# Swapping side chains in a minibinder against a histidine phosphatase family protein

Our target is a histidine phosphatase family protein from Flavobacteriales.

Target sequence: MKEITFLRHSKSSWDFDVSDINRPLNEFGIEKIKKIADSSFDILVSSQIIFTSPAIRAHQTSRILCNTLSINFDRIKVCKDLYTFSKDDVFNFIKAIDNDYSKVVLVGHNPAYTEISNYFSENKILNLPTARWFSLRFDTNHWSNIFDLKPLSYINNLKSGT

Starting binder sequence: MITFDELLEDLKEYKVELQSVKRNNSEKKFKKVKKKLMKKYSKGMDELIAEGLTDEQIEVLNELFVEVFEEI

Modelled complex:
Amino acid sequence: MKEITFLRHSKSSWDFDVSDINRPLNEFGIEKIKKIADSSFDILVSSQIIFTSPAIRAHQTSRILCNTLSINFDRIKVCKDLYTFSKDDVFNFIKAIDNDYSKVVLVGHNPAYTEISNYFSENKILNLPTARWFSLRFDTNHWSNIFDLKPLSYINNLKSGT
Amino acid sequence: MITFDELLEDLKEYKVELQSVKRNNSEKKFKKVKKKLMKKYSKGMDELIAEGLTDEQIEVLNELFVEVFEEI
């Protein structure tokens, strides 16, 4: 059994003269991720590892969620390959996840994560919003096999807090 | 050319500077200094990324970035 959650980073700032990877969350984004932490409790607490894009906004989102939910920061791992906007790049990352992990969270970026949701679900979405997630379960013991499987479940927090 | 250790030390110095500015100045001045220092940091970080950083080194720098720029 493999469970994978795709979390888009929270709302970021455009107020700073910094490169994209160094663009932080804005004040609204910080408060938004704190407010939705309760709806994320089960998927974060049960996760074995939280892989995050090295973008500051993604790493901040991960830390704020863990801090709000009293989850140790040791569960967070920065992975350079998650700084991507491409679905296919994220799929390549997933194929390389250690099969000893059965429950993982990936914190990253659109349009990749919107496209991944639409790849696995008949219920297409136009946009995965900031600070929102969807989670998939697959009947397999190997991450490399999920791309040819219909997920056993699709859950999300897109409607939480409206 | 900046090194990982030098950028790490720069962040520690930025923390001291921002704490002093926050104690002694208006919110407007604090935000202005913060913008200036974030720009300096971003330039240094971009150079290190171009030379190749490990995932662990990025994690350390990002954690200190948050401490310096978001938690003060």
């Amino acid at each position: 059994m493999k469970e994978i959650t795709f979390l888009r980073h929270s709302k970021s700032s455009w107020d700073f003269d910094v490169s994209d990877i160094n663009r932080p969350l804005n004040e609204f984004g910080i408060e938004k991720i704190k407010k939705i932490a309760d709806s994320s409790f089960d998927i974060l607490v049960s996760s074995q590892i939280i892989f995050t894009s090295p973008a500051i906004r993604a790493h901040q989102t991960s830390r704020i969620l863990c801090n709000t939910l009293s989850i140790n920061f040791d569960r967070i791992k920065v992975c350079k390959d998650l700084y991507t906007f491409s679905k296919d790049d994220v799929f390549n990352f997933i194929k390389a996840i250690d099969n000893d992990y059965s429950k993982v969270v990936l914190v990253g970026h659109n349009p990749a994560y919107t496209e991944i949701s639409n790849y696995f679900s008949e219920n297409k979405i136009l946009n995965l919003p900031t600070a929102r997630w969807f989670s998939l379960r697959f009947d397999t013991n190997h991450w490399s096999n999920i791309f040819d499987l219909k997920p056993l479940s699709y859950i999300n927090n897109l409607k939480s807090g409206t | 050319m900046i090194t990982f250790d030098e950028l790490l030390e720069d962040l520690k110095e930025y923390k001291v500077e921002l704490q002093s500015v926050k104690r002694n100045n208006s919110e407007k001045k604090f935000k202005k200094v913060k913008k200036k220092l974030m720009k300096k940091y971003s330039k240094g970080m971009d150079e290190l990324i171009a030379e190749g950083l490990t995932d662990e080194q990025i994690e350390v720098l990002n954690e200190l970035f948050v401490e310096v720029f978001e938690e003060i």

Every structure and outcome we discuss is computed from a model of the interface, not measured.

## 1. Arginine in place of Lys39

We begin with the binder's Lys39, in helix 2, which forms a salt bridge with the target's Asp17. If we put arginine here, binding is predicted to stay flat.

Arginine still rests against Asp17, though the salt bridge goes. Our parent, meaning the best design so far, remains the starting sequence.

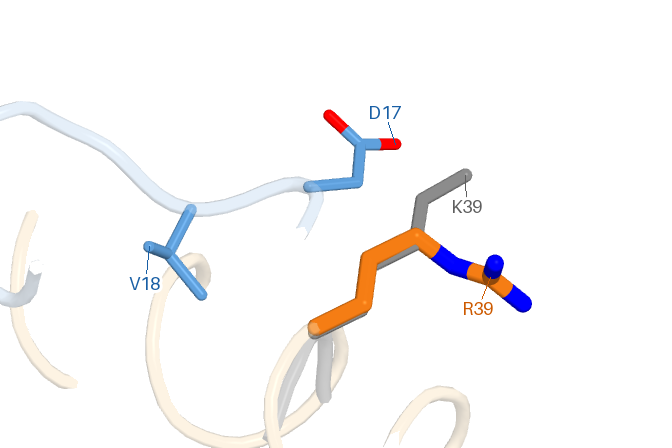
Arginine (orange) in place of Lys39 (gray), with the target's Asp17 and Val18 in blue. Throughout, dashed lines are the polar contacts of just the one model drawn; the text counts only contacts that most of the models share.

## 2. Asparagine in place of Glu63

Over on helix 3, the binder's Glu63 only grazes the target's His59 and Arg63. With asparagine swapped in, predicted binding is enhanced.

Asn63 hydrogen-bonds to both residues. You might expect an acid to suit a neighboring arginine, but the glutamate hardly engages it, and a shorter, neutral side chain seems to fit better. This mutant becomes the parent.

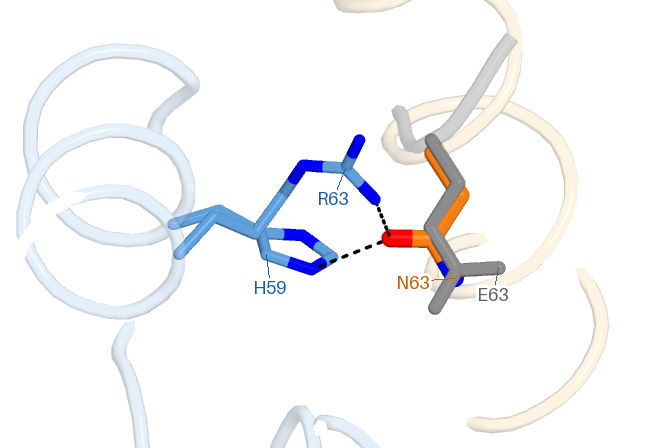
Asparagine in place of Glu63, beside the target's His59 and Arg63.

## 3. Isoleucine in place of Glu70

The binder's Glu70, further along helix 3, brushes the target's Pro24, Leu25, Ile30 and Gln60. Should the binder carry isoleucine here, its affinity is expected to rise.

Ile70 only skims Pro24 and Gln60, so the contacts don't explain the gain. Perhaps it helps to remove a charge from a largely nonpolar neighborhood. We carry this swap forward.

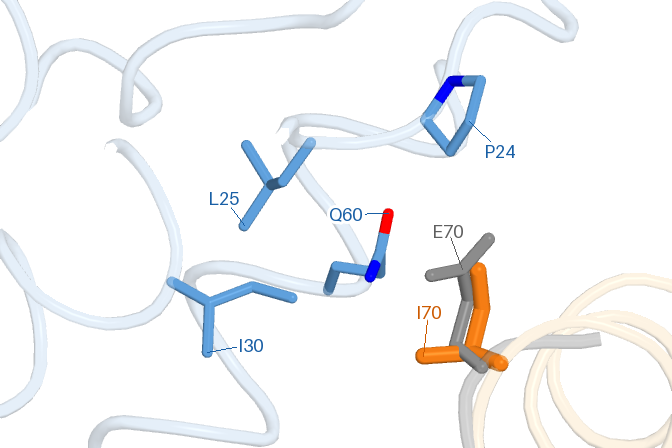
Isoleucine in place of Glu70, with the target's Pro24, Leu25, Ile30 and Gln60.

## 4. Lysine in place of Asn63

Back to the binder's Asn63 and its hydrogen bonds to the target's His59 and Arg63. With lysine, the computed affinity falls sharply.

Those bonds vanish, and lysine scarcely reaches either partner. A likely culprit is its positive charge, sitting close to that of the target's arginine. We keep asparagine.

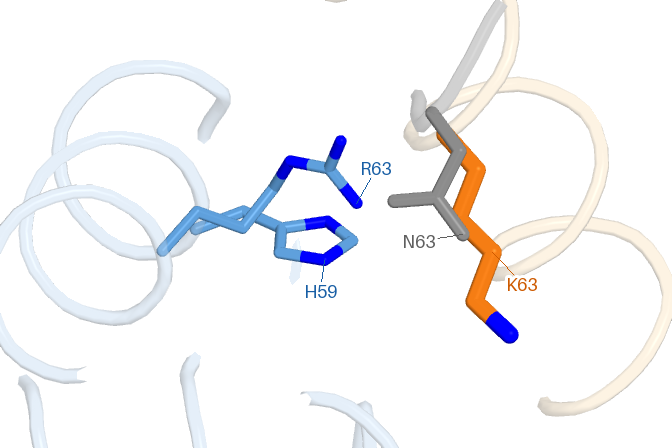
Lysine in place of Asn63, beside the target's His59 and Arg63.

## 5. Valine in place of Phe65

The binder's Phe65, in helix 3, leans on the target's Ile56. With valine in place, the models suggest that the binder holds the target less well.

Valine still meets Ile56, but the binder's Asn62 loses that contact, and its Glu71 loses a salt bridge to the target's Arg63. The bulky ring may help seat this helix, and the parent retains it.

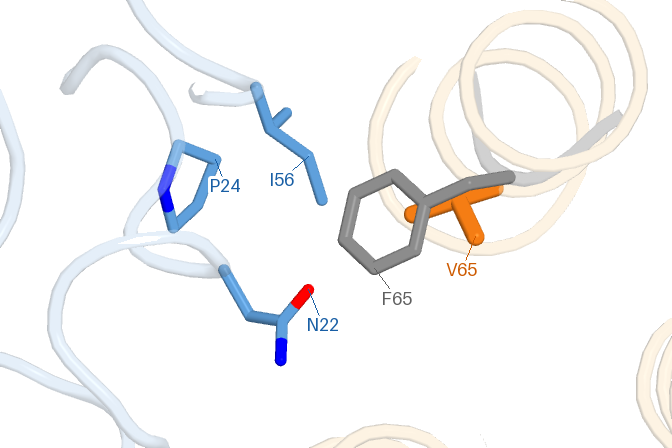
Valine in place of Phe65, with the target's Asn22, Pro24 and Ile56.

## 6. Leucine in place of Ser42

In helix 2, the binder's Ser42 nestles against the target's Val18 and Asn22, hydrogen-bonding to Asn22 and to the side chain and backbone of Ser19. If we make it leucine, binding is predicted to go down.

Leucine touches the target's Phe16, Asn22 and Pro24, but its side chain cannot hydrogen-bond, and the binder's Lys39 loses its bridge to the target's Asp17. The added nonpolar contact apparently cannot repay those losses. Serine stays.

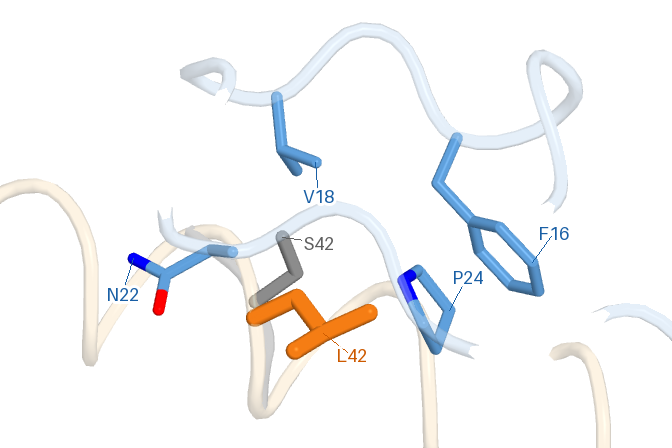
Leucine in place of Ser42, with the old binder laid onto the new pose, near the target's Phe16, Val18, Asn22 and Pro24.

## 7. Leucine in place of Asn63

Now we try leucine at the binder's Asn63, hydrogen-bond partner of the target's His59 and Arg63. With this swap, modelled binding is maintained.

Leucine lies against both residues, so nonpolar contact can apparently stand in for the hydrogen bonds. Notice that asparagine and leucine are similar in size and uncharged, while the less favored glutamate and lysine are longer and charged. The parent is unchanged.

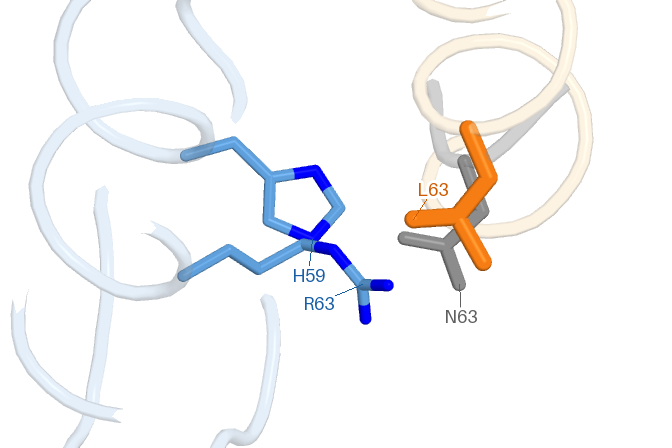
Leucine in place of Asn63, beside the target's His59 and Arg63.

## 8. Aspartate in place of Glu71

Near the end of helix 3, the binder's Glu71 makes a salt bridge with the target's Arg63. Should the binder carry aspartate instead, its affinity is expected to hold steady.

The shorter acid hardly reaches the arginine, which suggests this bridge is worth little by itself. We stay with glutamate.

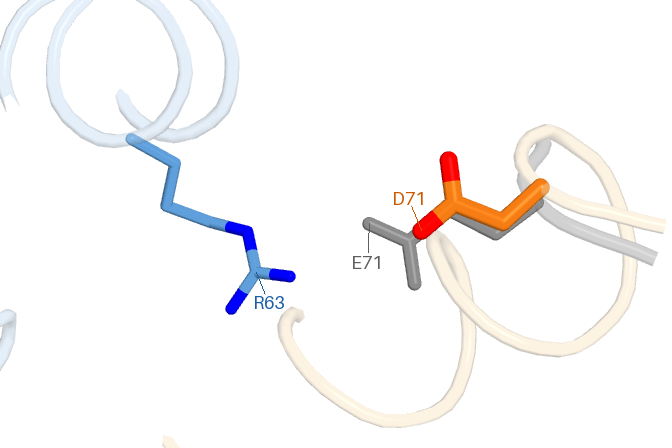
Aspartate in place of Glu71, near the target's Arg63.

## 9. Phenylalanine in place of Val66

The parent's Val66, in helix 3, rests against the target's Arg63. With phenylalanine there, the computed affinity rises.

The ring keeps that contact and reaches the target's Ile56, His59 and Gln60 as well. It probably covers a stretch of helical surface that valine is too small to span, outweighing a lost hydrogen bond between the binder's Asn63 and the target's His59. This mutant is our new parent.

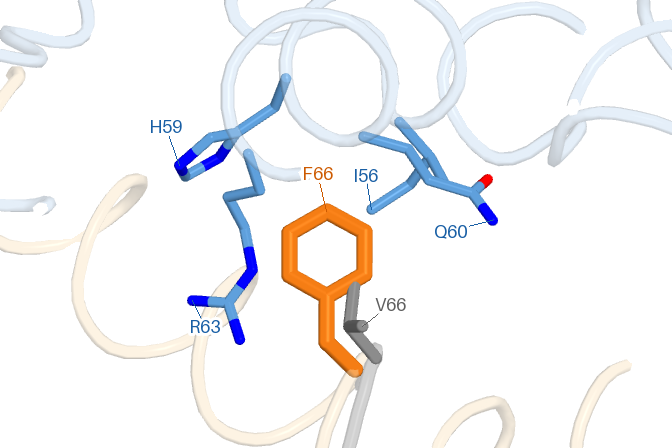
Phenylalanine in place of Val66, with the target's Ile56, His59, Gln60 and Arg63.

## 10. Methionine in place of Glu59

The binder's Glu59, also in helix 3, touches Val78 on a target strand. With methionine in place, the prediction is that it binds about as well.

Methionine keeps Val78 and adds the target's Ile76, but that extra contact seems to count for little. We leave the parent alone.

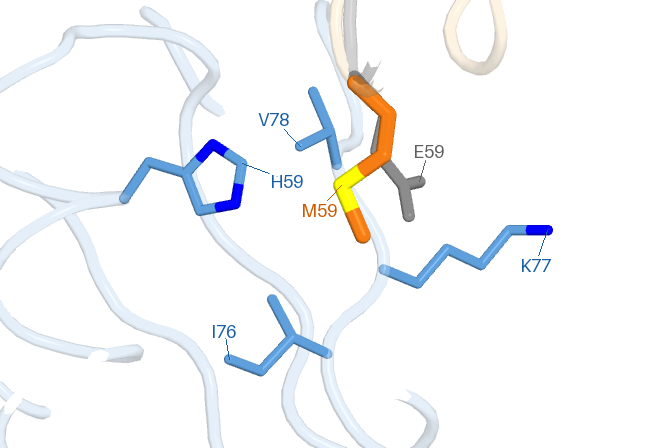
Methionine in place of Glu59, with the target's His59, Ile76, Lys77 and Val78.

## 11. Glutamine in place of Phe66

Recall that the binder's Phe66 spans the target's Ile56, His59, Gln60 and Arg63. If we swap in glutamine, binding is predicted to drop.

Glutamine keeps Gln60 and Arg63, even hydrogen-bonding to the arginine, but lets go of Ile56 and His59. A flexible amide is probably a poor substitute for the broad nonpolar ring. Phenylalanine stays.

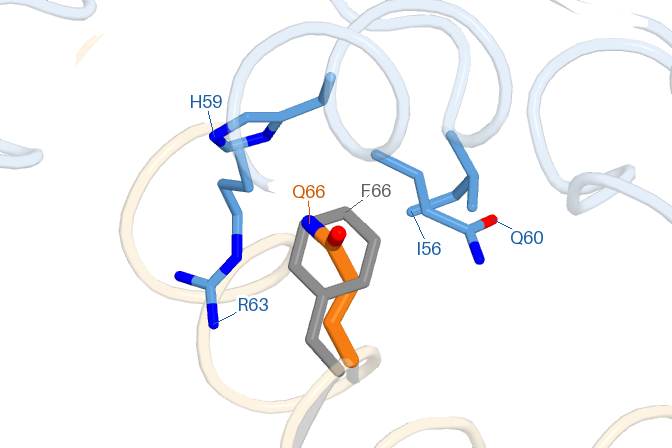
Glutamine in place of Phe66, with the target's Ile56, His59, Gln60 and Arg63.

## 12. Tyrosine in place of Phe66

This mutant adds a hydroxyl to the same binder ring, where it lies along the target's helix from Ile56 to Arg63. With tyrosine there, modelled binding is greatly reduced.

Tyrosine still meets the target's His59, Gln60 and Arg63, and hydrogen-bonds to the backbone of Ile56 and Gln60, but the nonpolar contact with Ile56 is gone. The hydroxyl may crowd the site, or cost more to strip of water than its bonds return. We keep phenylalanine.

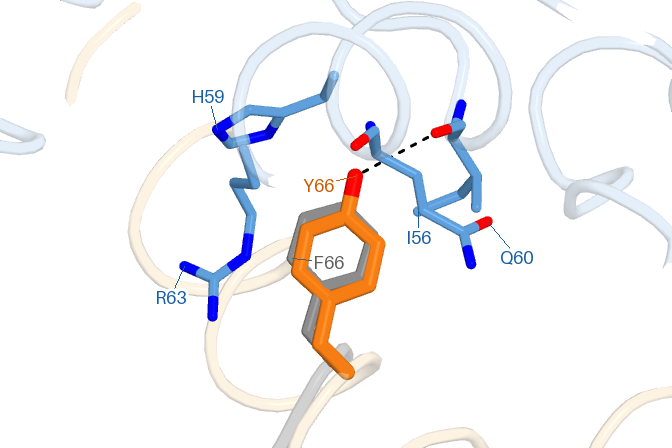
Tyrosine in place of Phe66, with the target's Ile56, His59, Gln60 and Arg63.

## 13. Glutamine in place of Asp55

Early in helix 3, the binder's Asp55 touches the target's Val78 and Cys79 and hydrogen-bonds to the backbone of Lys80. Should the binder carry glutamine, its affinity is expected to stay level.

Glutamine preserves these contacts and adds a bond to the backbone of Val78, while the binder's Ile58 loses touch with that valine. Gain and loss may cancel, and we keep the parent.

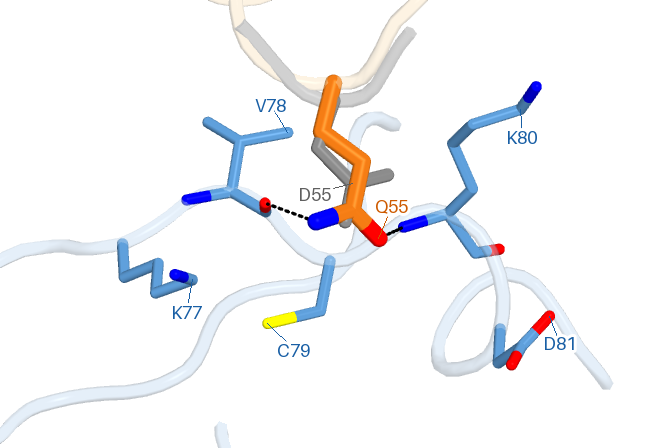
Glutamine in place of Asp55, along the target's Lys77 to Asp81.

## 14. Serine in place of Met45

In helix 2, the parent's Met45 makes only glancing contact with the target's Asn22. With serine, the computed affinity stays where it was.

Serine gains a hydrogen bond to Asn22, which the binder's Ser42 and Asp46 already engage, so another partner may add little. Methionine remains.

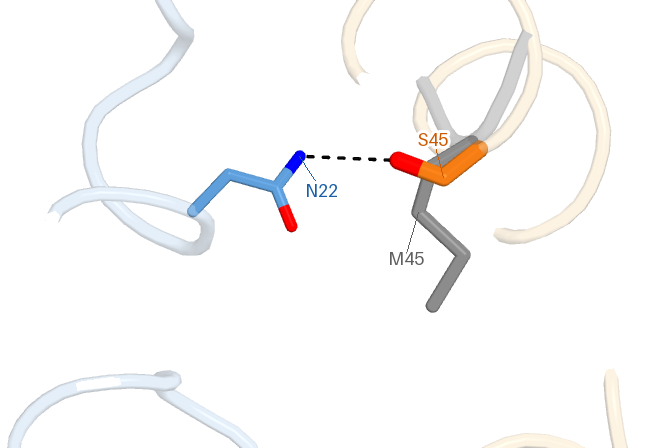
Serine in place of Met45, beside the target's Asn22.

## 15. Tyrosine in place of Ile58

The binder's Ile58, in helix 3, sits among the target's Pro54, Val78 and Lys80. With tyrosine in place, the models suggest much the same binding.

The ring trades Val78 for the target's Ile21, and the binder's Asp46 loses its bond to the target's Asn22. It looks like an even exchange, and we retain isoleucine.

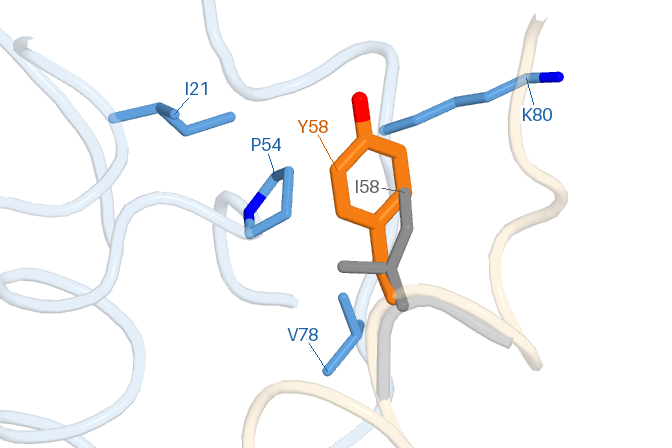
Tyrosine in place of Ile58, with the target's Ile21, Pro54, Val78 and Lys80.

## 16. Tyrosine in place of Met45

We return to the binder's Met45, just brushing the target's Asn22. If we install tyrosine, binding is predicted to stay flat.

Tyrosine settles against the target's Ile21 and Asn22, but the binder's Ser42, Asp46 and Ile49 each give up a contact there. The ring seems merely to take over its neighbors' work, and the parent stands.

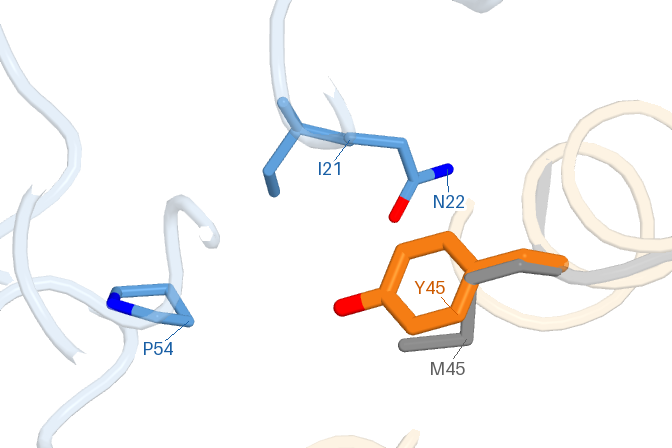
Tyrosine in place of Met45, with the target's Ile21, Asn22 and Pro54.

## 17. Glutamate in place of Asp55

Here we lengthen the binder's Asp55, which meets the target's Val78, Cys79 and the backbone of Lys80. With glutamate swapped in, predicted binding is maintained.

Glutamate keeps the backbone hydrogen bond and lies against each of those residues. Aspartate, glutamine and glutamate all make that bond, which may be why they fare alike. Aspartate stays.

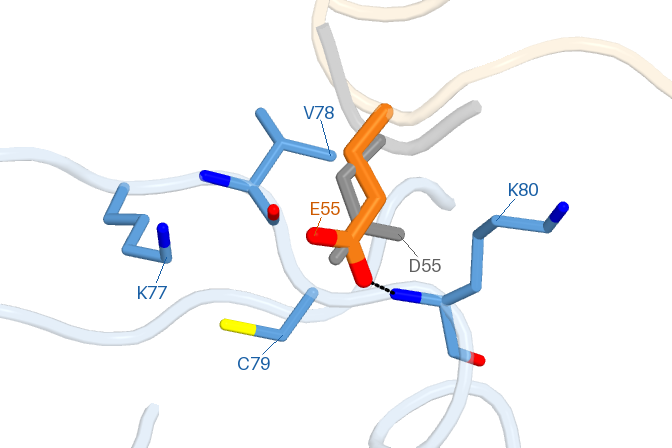
Glutamate in place of Asp55, along the target's Lys77 to Lys80.

## What this target wants

Our best design carries asparagine in place of Glu63, isoleucine in place of Glu70 and phenylalanine in place of Val66. It is predicted to bind far better than the start, with a confidently modelled interface.

Final binder sequence: MITFDELLEDLKEYKVELQSVKRNNSEKKFKKVKKKLMKKYSKGMDELIAEGLTDEQIEVLNNLFFEVFIEI

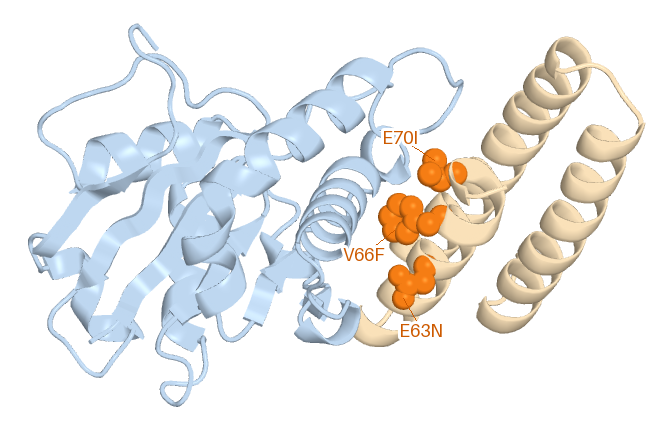
The final complex, with the target pale blue, the binder pale orange and the side chains that differ from the start as orange spheres.

So what do the predictions favor? On the binder's helix 3, they favor phenylalanine at 66 to cover the target's helix from Ile56 to Arg63, another phenylalanine at 65, and a medium-sized, uncharged residue at 63. Isoleucine is preferred to glutamate at 70, for less clear reasons. On helix 2, they favor a small hydrogen-bonding serine at 42, facing the target's Ser19 and Asn22.

The binder's Met38, Asp46 and Asn62 also sit in the modelled interface, though no mutant tests them. Its positions 39, 45, 55, 58, 59 and 71 tolerate the swaps we have seen, without gain.

The predictions steer us away from lysine at binder position 63 and tyrosine at 66 above all, and also from glutamine at 66, valine at 65 and leucine at 42. And they give us no reason to chase a hydrogen bond for its own sake, especially at the cost of a well-seated nonpolar ring.